# Interface mutations in a nanobody against a Streptomyces anti-sigma factor antagonist

Target, an anti-sigma factor antagonist from Streptomyces: MGSDPKADPTTMHPAQNTDTATPSGPRTVLTLTGALDMDTCPRVTVTTDTLTLDGNTLVLDLSAVTFMDSSGLNMLLTLRNRAEAEQGTLELRGLPGQVLRLLDITGTRDLFILAP

Starting nanobody (VHH): QLQLVESGGGLVQPGGSLRLSCEASGFTFSFIFSGWYRQAPGKQRELVAFISSANIKAYADSVKGRFTISRDNAKNTVYLQMNSLRPEDTAIYYCAALTFRYDKLESYWGKGTPVTVSS

The two are predicted to dock like this:
Amino acid sequence: MGSDPKADPTTMHPAQNTDTATPSGPRTVLTLTGALDMDTCPRVTVTTDTLTLDGNTLVLDLSAVTFMDSSGLNMLLTLRNRAEAEQGTLELRGLPGQVLRLLDITGTRDLFILAP
Amino acid sequence: QLQLVESGGGLVQPGGSLRLSCEASGFTFSFIFSGWYRQAPGKQRELVAFISSANIKAYADSVKGRFTISRDNAKNTVYLQMNSLRPEDTAIYYCAALTFRYDKLESYWGKGTPVTVSS
């Protein structure tokens, strides 16, 4: 039966797509799973700290995220601000309803580039 | 009761400055986000500046470099310093704060303070 994982639901699956012919350079796709909260966001940050954003696009796929709280939004805003400072690009895709509602209510949706 | 009260709006010439204040009172819980929003006549409300409980700040592209958000926790007040004002900044400016209560995201809004930038 389709039960959600219960242990540590945040799982990161780095992927890089270098076939794109965009001015933003190579693309790295990082798939996030489970909850994005105070307990899980540090592992995402450890992974994103290893990435070079200068001239690159980081795509966060949130389609398997089940919940996001203020720690999750803080992490996204931090990555957005870092991407801007490093001349890179942050894109979000696959936003679940709860995440999208949080961005809409806070008015922060327009701060993010939402990919199809 | 629970209130967010904006102040500091007014009439200013292009190139001028204003400092908006948003004082929170009557709250017994912490906000996860605070921000300034604006609405010009006939337009949708838009985010101007945002500050998280972790002091992560973000700005709309149209105000970046001209506006600065800050917070004074001792006074329960969030500020918006607006420099190099332009006529297109004319709007009613609203303060908002958001938190989770009872497993729901709740938002609290002030009544707004008008800002007019005109010669």

The site was largely helical. Target Leu73, Leu77, Leu102, Ile105, Thr106, Thr108 and Leu111 offered a mostly nonpolar surface, accompanied by polar Ser70, Asn74 and Asn81 and by loops bearing Asp37, Phe67 and Asp69. Numbering is sequential along each chain and follows no antibody scheme. All structures and binding outcomes were computed, and none was measured. Each candidate was made from, and compared with, the best design so far, termed the reference.

## CDR1 and CDR2 at the Ser70–Asn81 stretch

The first candidate carried tyrosine in place of Phe33 in CDR1 and serine in place of Ile56 in CDR2. Phe33 had rested against target Ser70, Leu73 and Thr106, and Ile56 against target Asn74 and Leu77. According to the prediction, the pair made the binder far worse at holding the target. No reliable bound arrangement emerged. Burial of a new hydroxyl or loss of an aliphatic contact could each have been responsible.

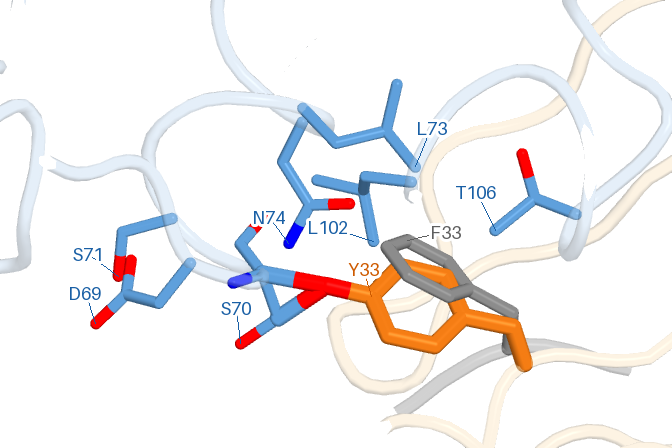
Tyrosine in place of binder Phe33, with the old side chain gray, the new one orange and target residues, including Ser70, Leu73 and Thr106, blue. Throughout, dashed lines are the polar contacts of just the one model drawn; only those that persist from model to model count as bonds in the text.

Tyrosine in place of Phe33 was next paired with glycine in place of Phe50, a CDR2 residue that lay against target Leu73, Leu77 and Thr108. There was reason to expect much weaker binding. The binder could not be placed with confidence. Glycine probably left the nonpolar patch uncovered, although its effect could not be separated from the tyrosine's.

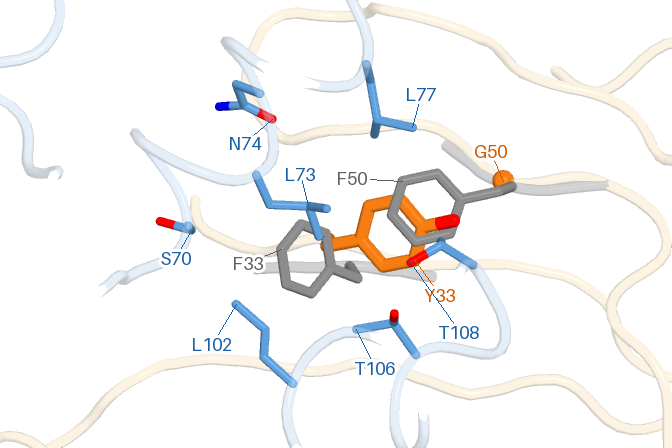
Tyrosine and glycine in place of binder Phe33 and Phe50, with target Ser70, Leu73, Leu77 and Thr108.

Another candidate had threonine in place of Ser52, which hydrogen-bonded from CDR2 to target Asn74. Binding was expected to be stronger than that of the reference, and this candidate took over the role. Thr52 kept the hydrogen bond and also packed against Asn74, while binder Leu98 lost contact with target Ile105. The added methyl group plausibly improved the fit without sacrificing the hydroxyl.

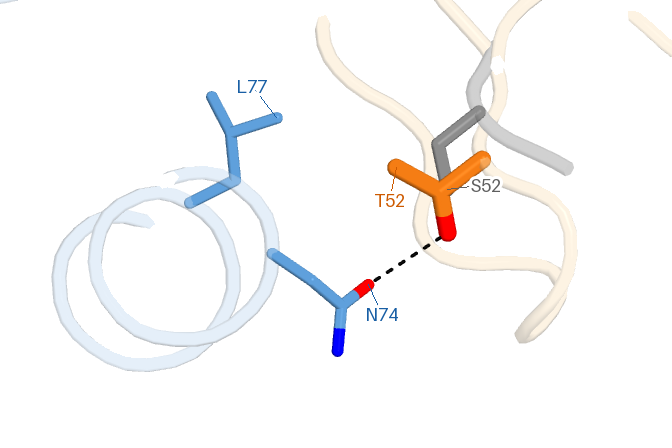
Threonine in place of binder Ser52, with target Asn74 and Leu77.

Threonine was then put in place of Phe50, whose ring now touched target Leu73, Leu77, Thr106 and Thr108. The mutation was predicted to reduce affinity sharply. No dependable model of the complex resulted. Threonine was presumably too short to span the surface that the ring had covered.

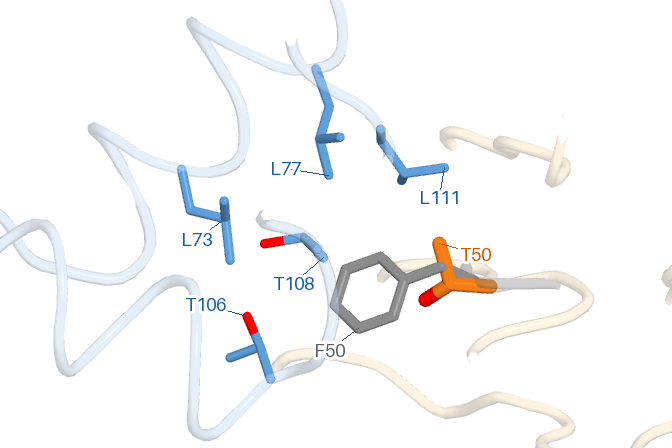
Threonine in place of binder Phe50, with target Leu73, Leu77, Thr106 and Thr108.

A double mutation placed asparagine at both Phe50, on that same patch, and Ile56, which now leaned on target Leu77 alone. Swapped into the reference, the pair severely impaired modelled binding. The binder's position was left uncertain. Two hydrophobic partners of Leu77 had become polar amides, a likely mismatch, though neither could be singled out here.

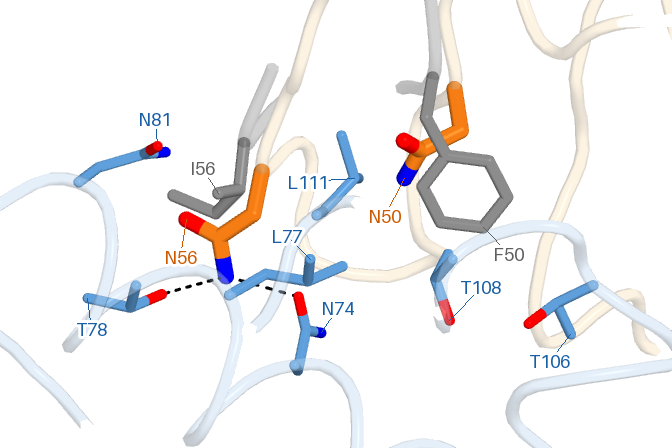
Asparagines in place of binder Phe50 and Ile56, with target Asn74, Leu77, Asn81 and Thr108.

Aspartate in place of Ile56 altered that residue's contact with target Leu77 in isolation. With this mutation, the complex was predicted to be far less stable. It yielded no trustworthy geometry. A carboxylate is costly to strip of water, and a leucine neighbour would probably offer nothing in return.

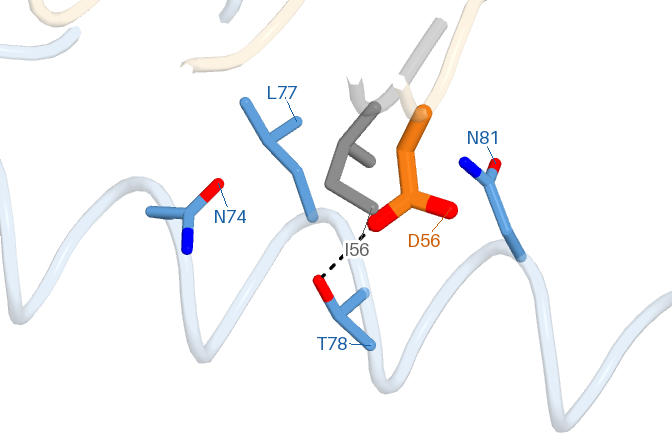
Aspartate in place of binder Ile56, with target Asn74, Leu77, Thr78 and Asn81.

Glutamate was tried in place of Thr52, which both hydrogen-bonded to and pressed against target Asn74. According to the prediction, the binder became much worse at holding the target. New contacts could not be assigned, but the longer, charged side chain may have fitted poorly where a small hydroxyl-bearing one had sat.

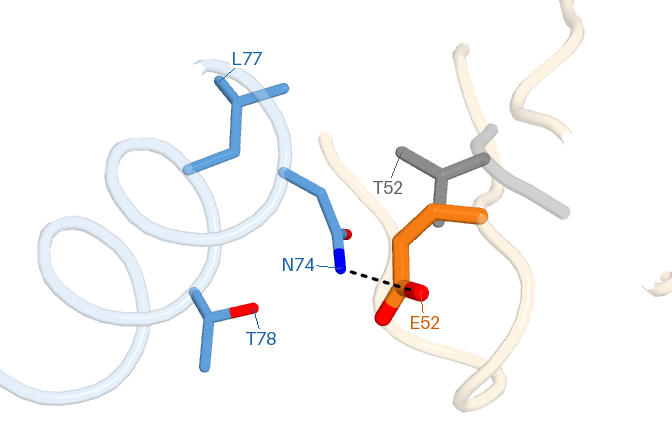
Glutamate in place of binder Thr52, with target Asn74, Leu77 and Thr78.

The next candidate had serine in place of Phe50, the partner of target Leu73, Leu77, Thr106 and Thr108. There was reason to expect far weaker binding. No convincing complex was obtained. As with glycine, threonine and asparagine, the likely deficit was the loss of a large hydrophobic surface.

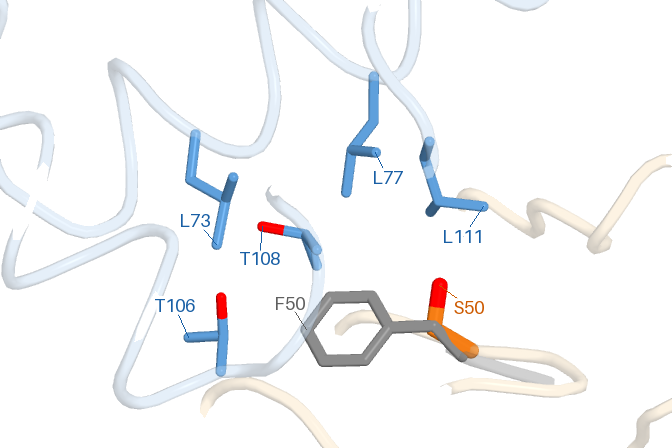
Serine in place of binder Phe50, with target Leu73, Leu77, Thr106 and Thr108.

Tyrosine in place of Thr52 again changed the hydrogen-bond partner of target Asn74. Binding was expected to be much weaker than that of the reference, which kept Thr52. The bound orientation was unresolved. Tyrosine carries its hydroxyl at the end of a bulky ring, so this result, like that for glutamate, suggested limited room.

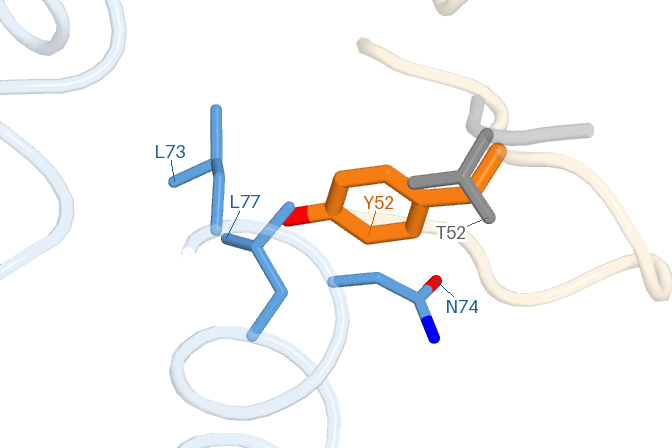
Tyrosine in place of binder Thr52, laid onto the earlier design's pose, with target Leu73, Asn74 and Leu77.

## CDR3, CDR1 and the margins of the site

In CDR3, serine in place of Arg101 was combined with arginine in place of Tyr102. Neither original residue had touched the target consistently. The pair was predicted to enhance affinity, and both mutations entered the reference. Arg102 formed a salt bridge with target Asp37 and lay against Phe67, which Ser101 only grazed. Elsewhere, binder Phe100 gained contact with target Leu102, and binder Phe33 lost target Thr106. The charge pairing was a plausible source of the gain, but neither mutation was examined alone.

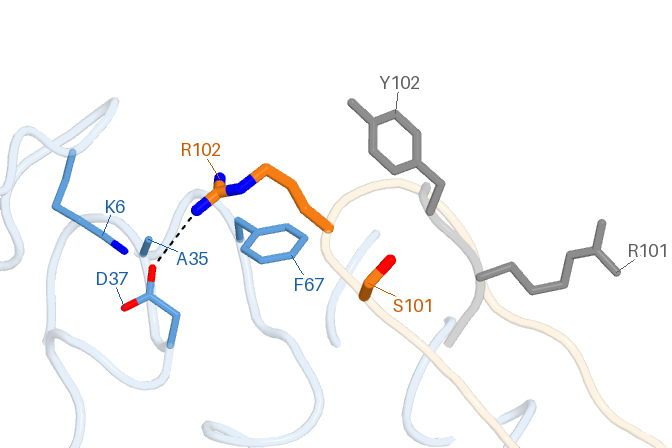
Serine and arginine in place of binder Arg101 and Tyr102, with the old binder laid onto the new pose beside target Ala35, Asp37 and Phe67.

Phenylalanine was put in place of Ile32 in CDR1, which had touched target Ser70 in the starting design but by now had no persistent partner. Swapped into the reference, it boosted computed binding and was retained. Phe32 had no persistent partner either, although binder Phe100 gained contact with target Thr106. An indirect effect on loop shape was possible, but direct contacts did not explain the result.

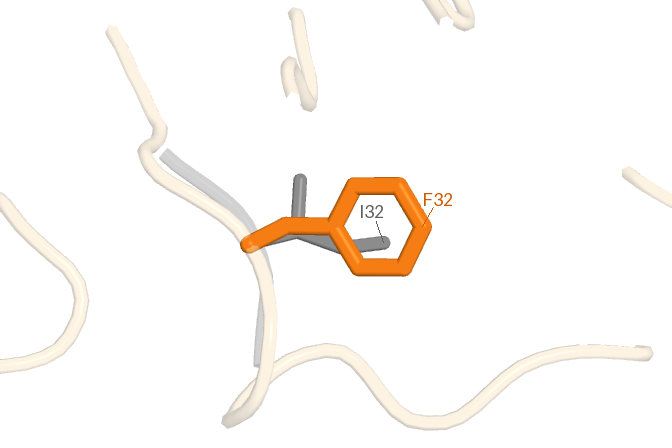
Phenylalanine in place of binder Ile32, with no target residue close enough to be drawn.

Histidine was introduced in place of Leu105, a CDR3 residue resting on target Ile105. The complex was predicted to be more stable, and this candidate became the reference. His105 only brushed Ile105, while binder Phe100 gained packing against that residue and lost packing against target Ser70 and Leu73. The benefit may have come from this resettling of Phe100.

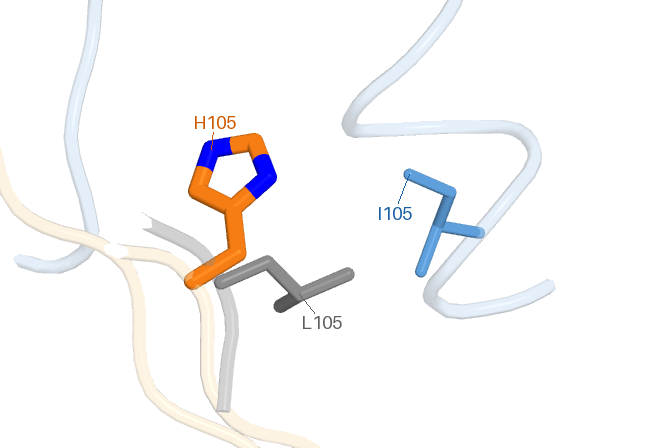
Histidine in place of binder Leu105, with target Ile105.

Asparagine in place of Ser101 changed a CDR3 residue that lightly touched target Phe67 and Asp69. According to the prediction, the binder was about as good at holding the target as before, and Ser101 stayed. Asn101 made the same glancing contacts, suggesting that either small polar residue suited this position.

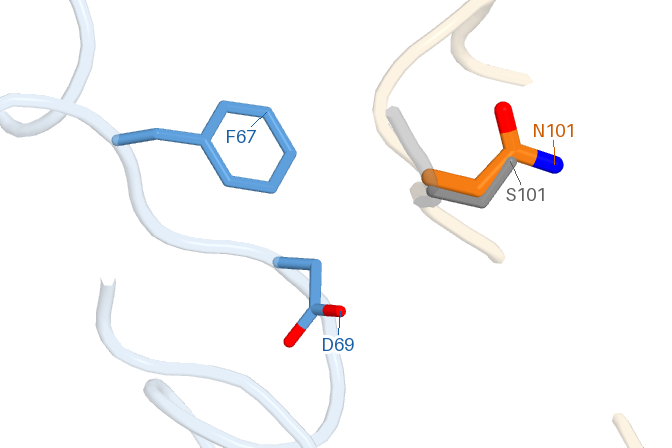
Asparagine in place of binder Ser101, with target Phe67 and Asp69.

## CDR2 and CDR3 against the target helices

Threonine was tried in place of Lys57 in CDR2, whose backbone hydrogen-bonded to target Asn81. There was reason to expect binding to be neither appreciably stronger nor weaker, so Lys57 was kept. Thr57 preserved the bond, presumably because a main-chain interaction depends little on the side chain.

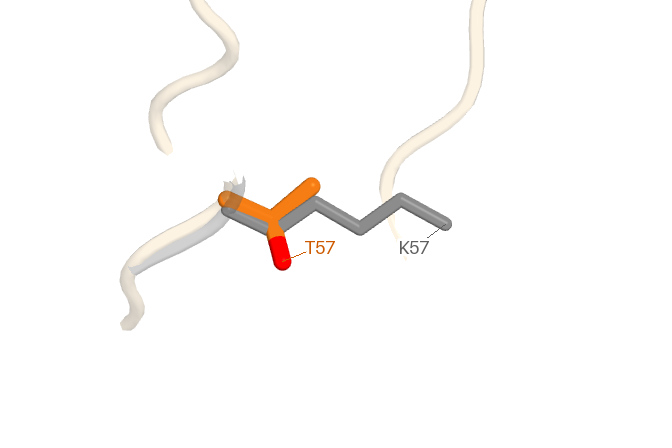
Threonine in place of binder Lys57, with no target residue near enough to be drawn.

Another candidate had asparagine in place of Phe100. This CDR3 residue touched target Asp69, Leu102, Ile105 and Thr106, and its backbone hydrogen-bonded to target Ser70. Binding was expected to be far weaker than that of the reference. Asn100 retained only the Leu102 contact, and closer packing of binder His105 against target Ile105 did not compensate. The ring probably both covered nonpolar surface and held the backbone in position beside Ser70.

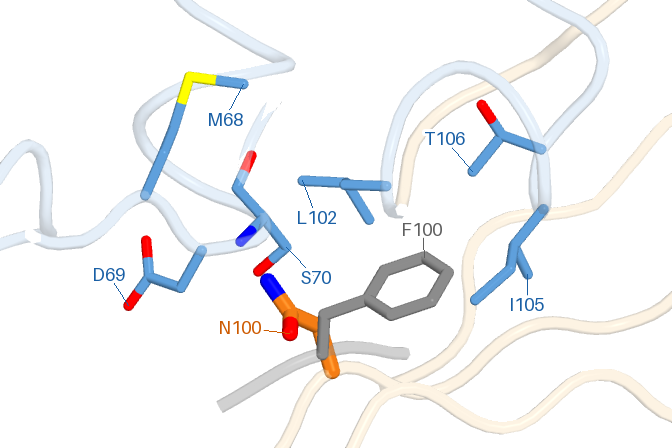
Asparagine in place of binder Phe100, with target Asp69, Ser70, Leu102, Ile105 and Thr106.

Histidine was put in place of Ile56, the CDR2 neighbour of target Leu77. It was predicted to reduce affinity greatly and was not adopted. His56 hydrogen-bonded to target Thr78 but no longer packed against Leu77. A polar bond apparently could not replace the aliphatic contact, in keeping with the candidates bearing serine, asparagine or aspartate here.

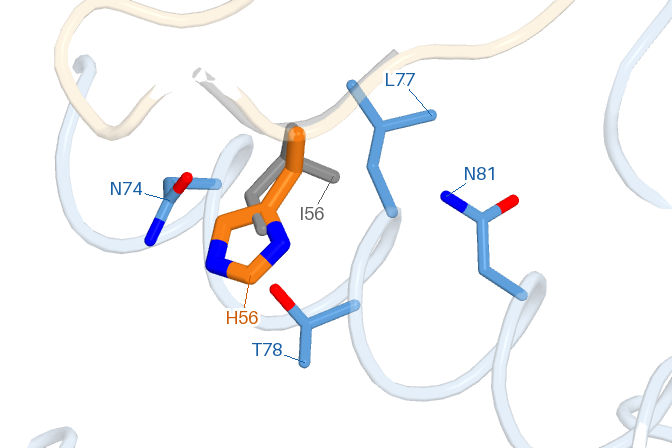
Histidine in place of binder Ile56, with target Asn74, Leu77, Thr78 and Asn81.

## The interface as a whole

The best design differed from the start by carrying Phe32, Thr52, Ser101, Arg102 and His105. It was predicted to bind far better than the starting nanobody, and its interface was modelled with confidence.

Its sequence was: QLQLVESGGGLVQPGGSLRLSCEASGFTFSFFFSGWYRQAPGKQRELVAFITSANIKAYADSVKGRFTISRDNAKNTVYLQMNSLRPEDTAIYYCAALTFSRDKHESYWGKGTPVTVSS

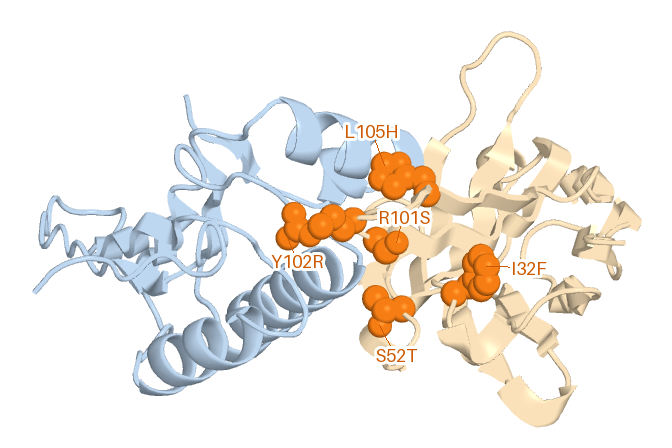
The whole final complex, with the target pale blue, the binder pale orange and the side chains that differ from the start as orange spheres.

The predictions favored hydrophobic cover for the target helices: a large nonpolar ring at binder position 50 over target Leu73, Leu77, Thr106 and Thr108, another at 100 over target Leu102, Ile105 and Thr106, and an aliphatic side chain at 56 against target Leu77. Binder Phe33 lay against target Ser70, Leu73 and Asn74, but was never mutated alone. Binder Tyr37, Leu47 and Leu98 added contacts around target Thr106 to Leu111, and binder Lys64 formed a salt bridge with target Glu84 while lying near the like-charged Arg80. Their importance went untested.

Around this core, the predictions favored a compact hydroxyl-bearing residue at binder position 52, with threonine preferred for target Asn74, and the combination of Ser101 with an Arg102 that reached target Asp37 and Phe67. Binder Phe32 and His105 were also preferred, perhaps for indirect reasons, while positions 57 and 101 each tolerated a polar alternative. The predictions argued against small or polar replacements for Phe50 and Phe100, polar or charged residues at 56, and long or bulky side chains at 52.